Designing a minibinder against small ribosomal subunit protein bS6 from Actinomycetota

Target sequence: MRNYELVVIFDPTLEEEALEKELSKITSLIEKEKCIVSNVDKWGIRRLAYPIKKQESGYYVVIYFEGNKDIISELDRINKINDKILRHLIVKSDES

Starting binder: EEEEEEEDDDDDDNVLVFSRSEILNNPEAVVAKIRSRNGEEALEEAQTLHDMYSVRFEQSGSSSSALTNLIRIIKPLIEELEEEEEQ

Here is the predicted structure of the unmutated complex.
Amino acid sequence: MRNYELVVIFDPTLEEEALEKELSKITSLIEKEKCIVSNVDKWGIRRLAYPIKKQESGYYVVIYFEGNKDIISELDRINKINDKILRHLIVKSDES
Amino acid sequence: EEEEEEEDDDDDDNVLVFSRSEILNNPEAVVAKIRSRNGEEALEEAQTLHDMYSVRFEQSGSSSSALTNLIRIIKPLIEELEEEEEQ
């Protein structure tokens, strides 16, 4: 398994409960696939330099996890079709 | 169809994954990977990277030269990709 960082920028108009539900879906998927969530770093509402879908801000979360190609493909797929997610990006960590 | 799979063994579903080492130490390689995508995906990935690492730069007290360099290289890429979208 490798260390990854998943950046997710959520719709800033989400209620706190809805945000936690969406975040929980992501972390539960990682754990269901026998991967490990290392840390969840909520940056909060930040202004977007490049507005998306008429939103000028977004709610930033960075999820640190250990995973494999299968979970990476699954995360990319579900985040692409989730209309509550404005942007997402997966980064591979090089730490040993 | 994607390029080489040797060191980029995470392209089996056309998922582009950036290395944190590349982002911080070799941002030109990141730009090259983004340019290999189709225009809409390339633009979104570049904008996301810029927005994410702008926040990390501020969290570091605006003092990281690696993050400064990344942001400087990503901005022209975004401008180029935006011009392609306007066409």

All structures and binding effects here are computed by a model, not measured.

1. The first candidate puts arginine in place of the binder's Val17, lysine in place of Glu44 and serine in place of Asp51. Predicted affinity holds level, so the starting design remains the baseline. Arg17 gives up valine's packing on target Ile90 and Lys92, while Lys44 settles against target Arg87. Ser51 trades contacts with the target's Leu48 and Ala49 for a hydrogen bond to its Tyr50 and packing on Tyr60.

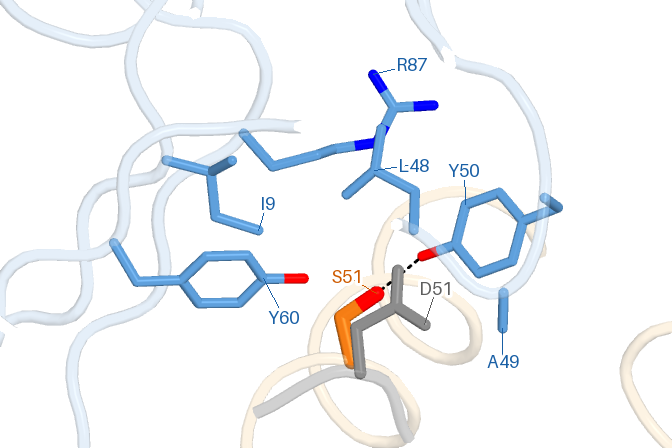
Serine in place of Asp51, with the old side chain gray, the new one orange and target residues, including Ala49, Tyr50 and Tyr60, blue. Throughout, dashed lines are the polar contacts of just the one model drawn; the description keeps to bonds found in a majority of the models.

2. Glycine in place of binder Asp13, with valine in place of Met52, is expected to help, and both enter the baseline. Gly13 loses a hydrogen bond to target Ser73. Val52, on the main interface helix, keeps methionine's contacts with target Val7 and Leu89 but no longer reaches Trp43. A compact side chain may suit this hydrophobic strand surface, though either mutation could be responsible.

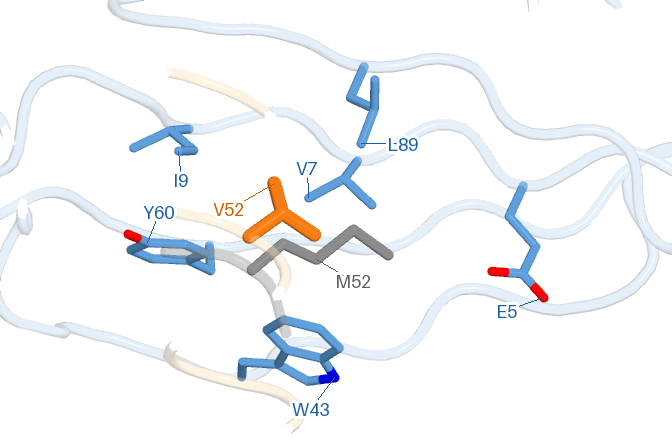
Valine in place of Met52, near target Val7, Trp43 and Leu89.

3. With leucine in place of Val52 and tyrosine in place of Arg56 on the binder, predicted affinity falls, and both are dropped. Leu52 reaches further, to target Ile9 and Tyr60. Tyr56 packs broadly and hydrogen-bonds to target Glu5, but forfeits arginine's salt bridge to that residue and its hydrogen bond to Tyr64. Extra packing may be poor compensation for the charge pair.

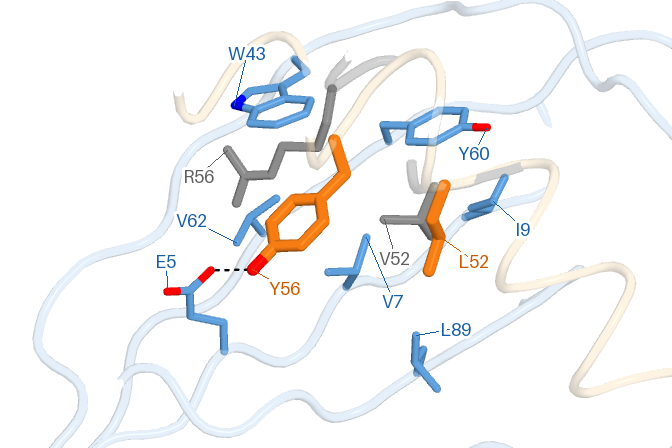
Tyrosine in place of Arg56 and leucine in place of Val52, near target Glu5, Val7 and Trp43.

4. The binder takes methionine in place of Glu44, lysine in place of Val52 and arginine in place of Val55. The predicted effect is strongly negative, and none is kept. Lys52 pairs with target Glu5 but brings charge onto a hydrophobic patch and leaves Leu89. Arg55 loses target Tyr60 and sits near the like-charged Arg46. Both are plausible costs, and binder Asp51 also loses its backbone bonds to the target. Met44 only grazes the surface.

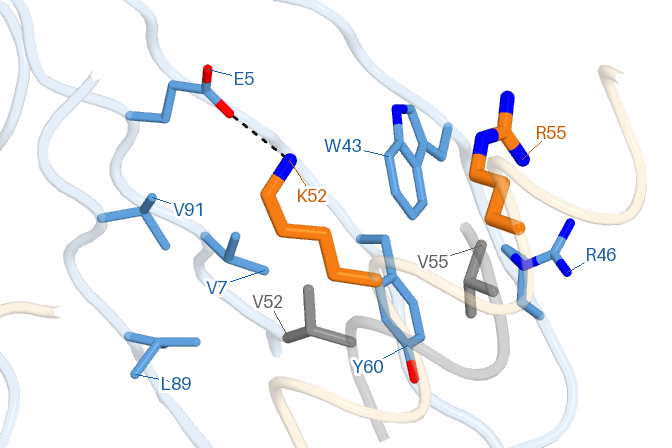
Lysine in place of Val52 and arginine in place of Val55, near target Glu5, Arg46 and Leu89.

5. Tyrosine in place of binder Asp51 and threonine in place of Ser54 leave predicted binding about the same, and the baseline stands. The ring spreads over the target's Ile9, Ile52 and Tyr60 and still bonds to the backbone of its Tyr50. Aspartate's bond to target Ala49 and salt bridge with Arg87 disappear, perhaps offsetting that gain. Position 54 stays out of contact.

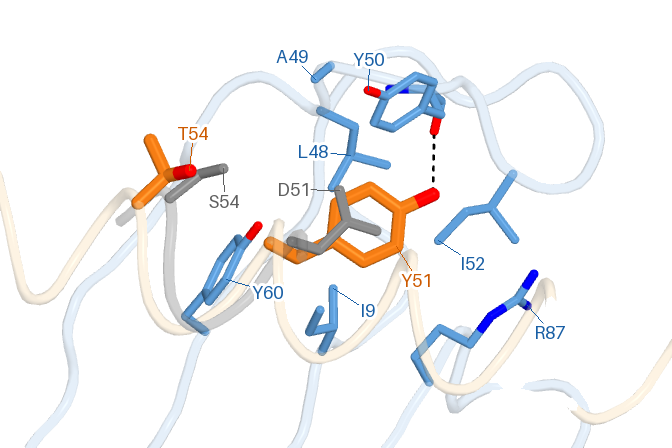
Tyrosine in place of Asp51 and threonine in place of Ser54, with target Ile9, Tyr50, Tyr60 and Arg87.

6. Isoleucine in place of Asp12, tyrosine in place of His50 and leucine in place of Ile71 are together predicted to boost binding, and all join the baseline. Where aspartate had no stable contact, binder Ile12 packs on Lys69 and Ile72 of a target helix, offering them a nonpolar partner. Binder Tyr50 adds target Ala49 to its existing contact with target Tyr50. Position 71 remains off the interface.

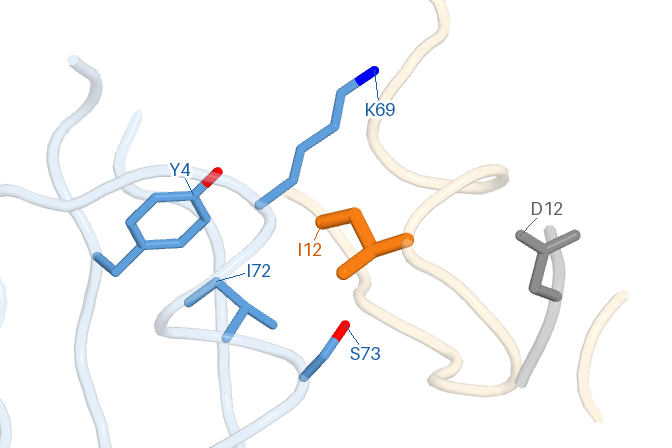
Isoleucine in place of Asp12, near target Lys69 and Ile72, with the old binder laid onto the new pose.

7. Tryptophan in place of binder Glu3, aspartate in place of Ile12 and glycine in place of Gln59 are expected to hurt, and are discarded. Asp12 abandons the target helix apart from brushing Ser73, and Gly59 has no side chain to rest on target Trp43. Either loss could matter, as could binder Arg56 losing its bond to target Tyr64. Trp3 finds no partner.

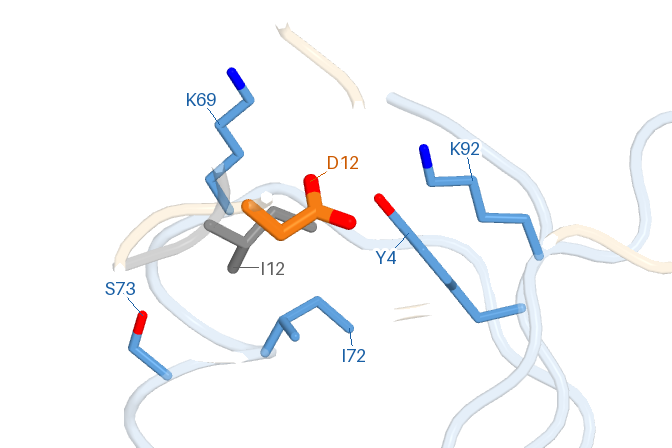
Aspartate in place of Ile12, near target Lys69, Ile72 and Ser73.

8. Predicted affinity falls with valine in place of binder Asp51, asparagine in place of Arg56 and leucine in place of Lys75, so the baseline is unchanged. Val51 packs on the target's Tyr50 and Ile52, but its side chain cannot hydrogen-bond to that loop's backbone or pair with Arg87. Asn56 retains only target Trp43, losing Glu5 and Tyr64. These lost polar contacts seem likelier causes than Leu75, which gives up just a glancing touch.

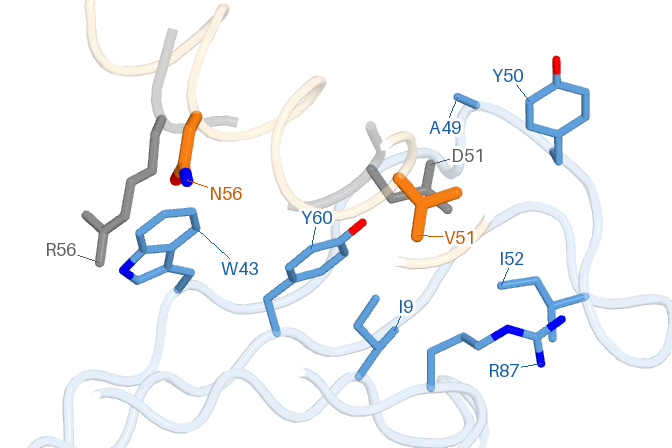
Valine in place of Asp51 and asparagine in place of Arg56, near target Trp43, Ala49 and Tyr50.

9. This candidate has asparagine in place of binder Gln59 and arginine in place of Ile78. It is predicted to diminish binding and is set aside. The shorter Asn59 hydrogen-bonds to target Arg46 but leaves Trp43, while Arg78 still packs on target Tyr50. As glycine did, asparagine uncovers the tryptophan, which may be the cost.

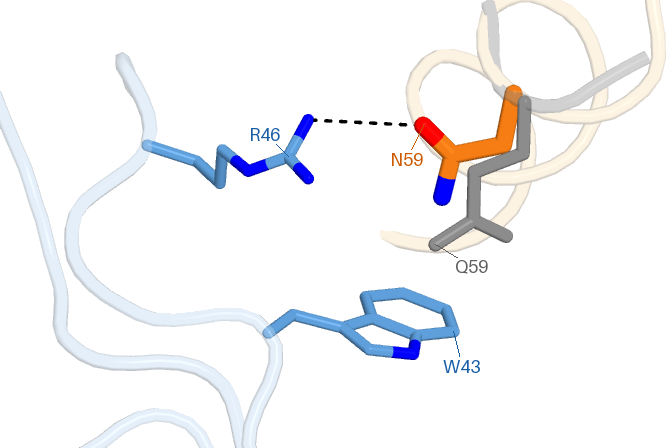
Asparagine in place of Gln59, beside target Trp43 and Arg46.

10. Alanine in place of binder Val31 and arginine in place of Gln59 have a neutral predicted effect, and neither is adopted. Position 31 lies away from the target. Arg59 is long enough to stay on target Trp43, and its new salt bridge with Asp41 may be offset by the nearby positive charge of Arg46.

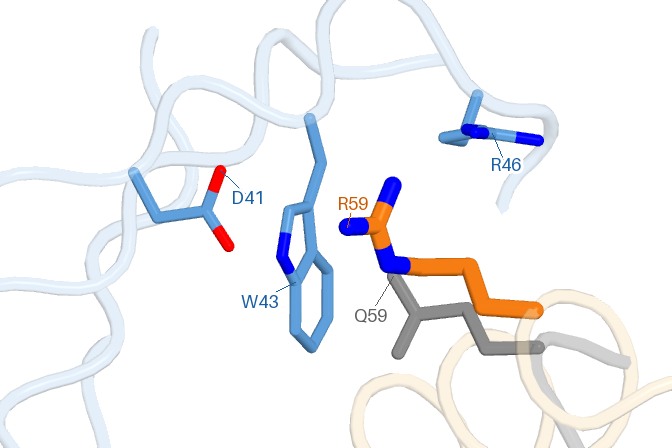
Arginine in place of Gln59, among target Asp41, Trp43 and Arg46.

11. With leucine in place of binder Asp8 and glutamine in place of Lys75, predicted affinity hardly moves, and the baseline stays. Leu8 exchanges a faint contact with target Lys69 for packing on Arg2, while binder Asp9 slips off target Lys92. Gln75 skims target Tyr50 much as lysine does.

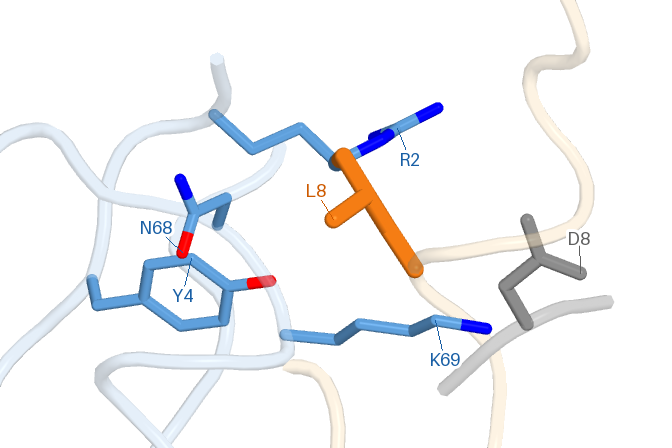
Leucine in place of Asp8, near target Arg2 and Lys69.

12. The binder receives leucine in place of Arg20, arginine in place of Glu44 and methionine in place of Ile78. The predicted effect is negative, and they go no further. Leu20 keeps the backbone bond to target Lys92 and packs on Val91 and Ser93, but cannot form arginine's salt bridge with Glu5. Arg44 brings like charge to target Arg87, which loses its pairing with binder Asp51. Met78 still meets target Tyr50, so the electrostatic changes are the more visible suspects.

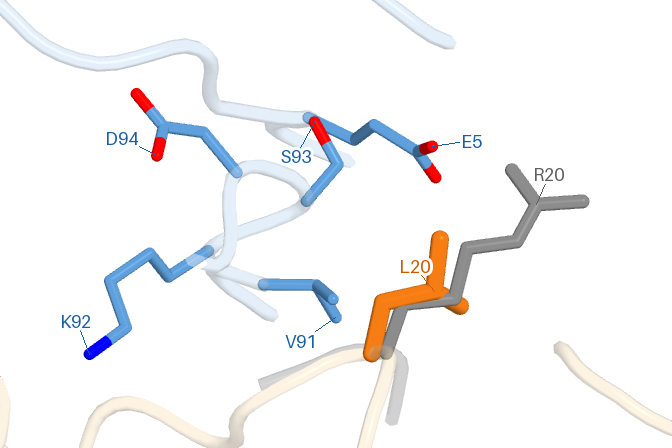
Leucine in place of Arg20, near target Glu5, Val91, Lys92 and Ser93.

13. Tryptophan in place of binder Phe18 and histidine in place of Tyr50 leave predicted affinity steady, and are not carried forward. Trp18 adds packing on target Leu89 and a backbone bond to Ile90, while His50 loses target Ala49. Binder Ile12 also leaves the target helix, so gains and losses may cancel.

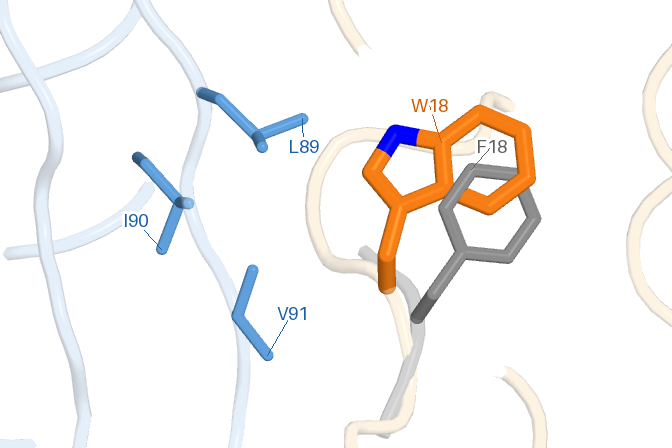
Tryptophan in place of Phe18, beside target Leu89, Ile90 and Val91.

14. Predicted affinity rises with alanine in place of binder Val15 and asparagine in place of Asp51, making this the baseline. Ala15 still touches target Asp76. Asn51 preserves the hydrogen bonds to the backbone of target Ala49 and Tyr50 and adds one involving the backbone at Tyr60, while target Arg87 now pairs with binder Glu44. A neutral amide may fit this loop better than a carboxylate, though its share of the gain is not isolated.

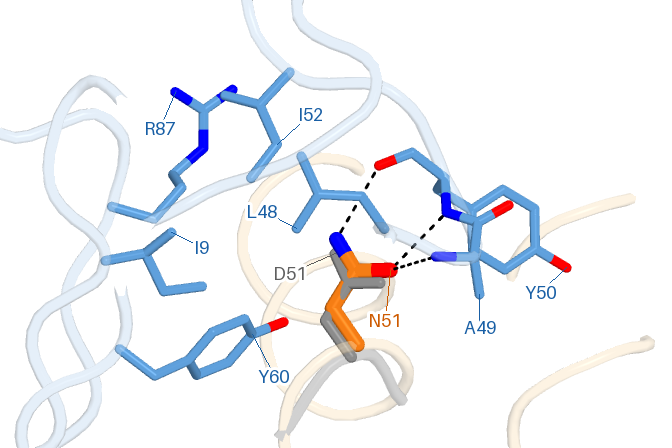
Asparagine in place of Asp51, near target Ala49, Tyr50, Tyr60 and Arg87.

15. Glycine in place of binder Asn14, arginine in place of Ser21 and leucine in place of Phe57 are expected to make little difference, and the baseline holds. Position 14 only grazes the target around Lys80, Arg21 loses a marginal contact with target Asp94, and position 57 touches no target residue steadily.

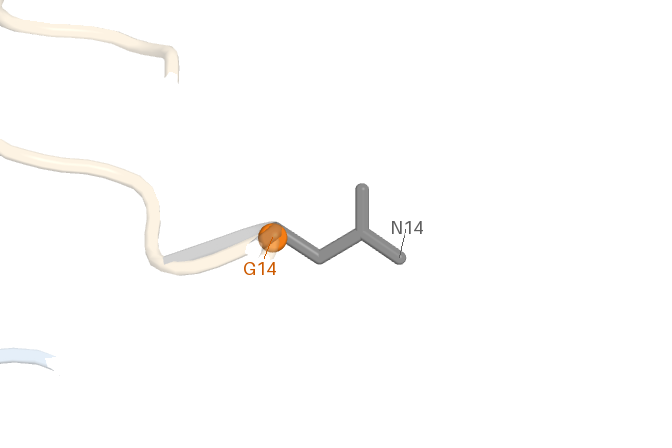
Glycine in place of Asn14, with no target residue near enough to draw.

16. For lysine in place of binder Glu44 and arginine in place of Gln59, the predicted effect is neutral, and neither is retained. Lys44 still packs on target Arg87, but like charge replaces the salt bridge, suggesting that this pair is not essential. Arg59 again rests on target Trp43, near both Asp41 and Arg46.

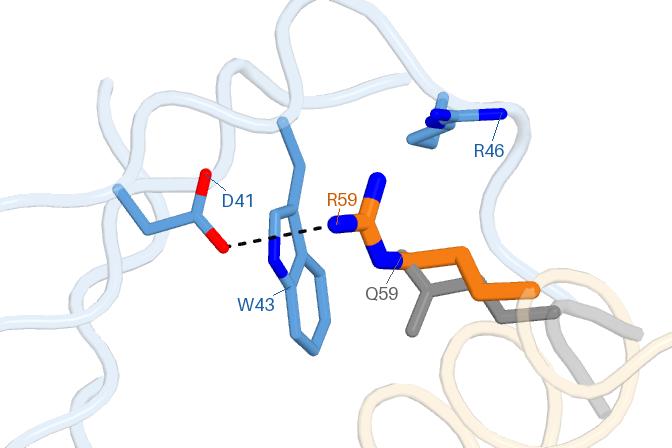
Arginine in place of Gln59, with target Asp41, Trp43 and Arg46.

17. Methionine in place of binder Val17, with threonine in place of Ser21, is predicted to diminish binding and is not kept. Met17 shifts from target Ile90 to Tyr4 and Lys92, and Thr21 hydrogen-bonds to target Asp94. The cost may lie nearby, where binder Phe18 loses its backbone bond to target Ile90 and binder Asp9 its salt bridge with target Lys92.

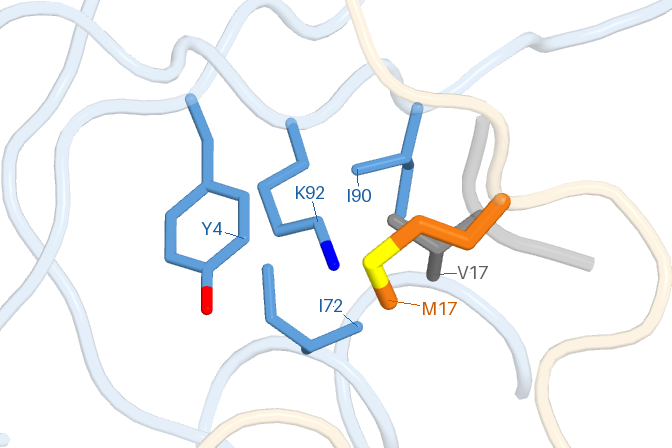
Methionine in place of Val17, near target Tyr4, Ile90 and Lys92.

18. Lysine in place of binder Val17 and glycine in place of Ser19 are expected to hurt, leaving the baseline as it is. Lys17 scarcely meets target Ile90, and binder Phe18 again loses its backbone bond there. Gly19 remains peripheral but could loosen the loop. Since arginine at 17 is tolerated in the first candidate, lost valine packing alone may not explain the drop.

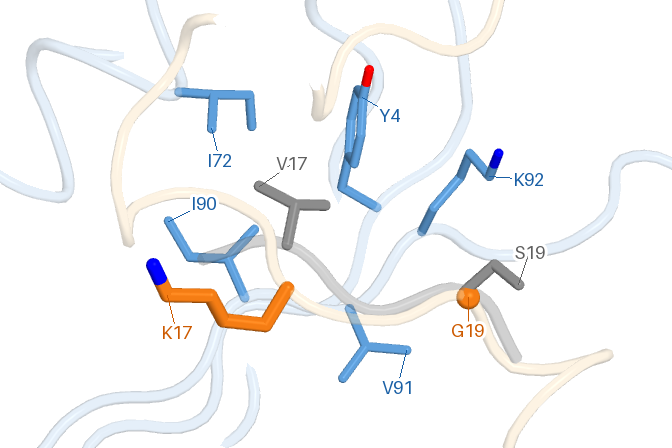
Lysine in place of Val17 and glycine in place of Ser19, near target Ile90, Val91 and Lys92.

The best design is candidate 14, which carries Ile12, Gly13, Ala15, Tyr50, Asn51, Val52 and Leu71. Its modelled interface is confident, and its predicted binding is far better than the starting design's.

Final binder: EEEEEEEDDDDIGNALVFSRSEILNNPEAVVAKIRSRNGEEALEEAQTLYNVYSVRFEQSGSSSSALTNLLRIIKPLIEELEEEEEQ

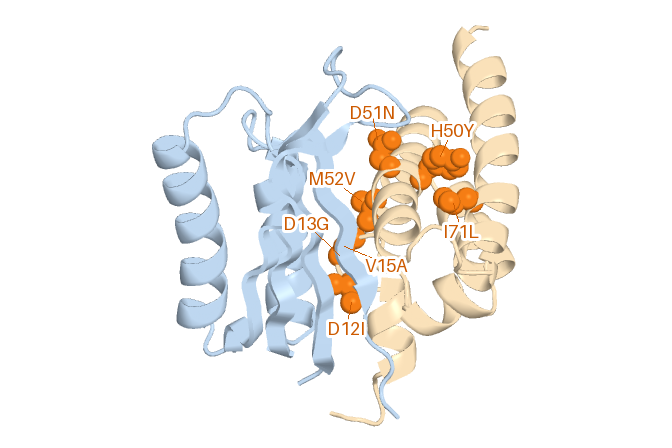
The whole final complex, with the target pale blue, the binder pale orange and side chains that differ from the start as orange spheres.

Because the mutations come in groups, the preferences at single positions are inferences. On the binder's main helix, the predictions favor compact hydrophobic residues: Val52 on target Val7 and Leu89, and Val55 on target Trp43 and Tyr60. Polar partners surround them, with binder Asn51 bonding to the target backbone at Ala49 and Tyr50, and binder Arg56 engaging target Glu5 and Tyr64. Position 59 appears to need a side chain long enough to cover target Trp43, such as glutamine or arginine. The binder's Tyr50 and Ile78 pack on the target's Tyr50.

At the other end of the site, the predictions favor a hydrophobic residue at binder position 12 against target Lys69 and Ile72. They also favor keeping binder Val17, Phe18 and Arg20 along the target strand from Ile90 to Lys92, with the backbone hydrogen bonds intact. They argue against positive charge at 52 and 55 together, replacing Arg56, shortening residue 59, and adding bulk at the expense of existing polar contacts.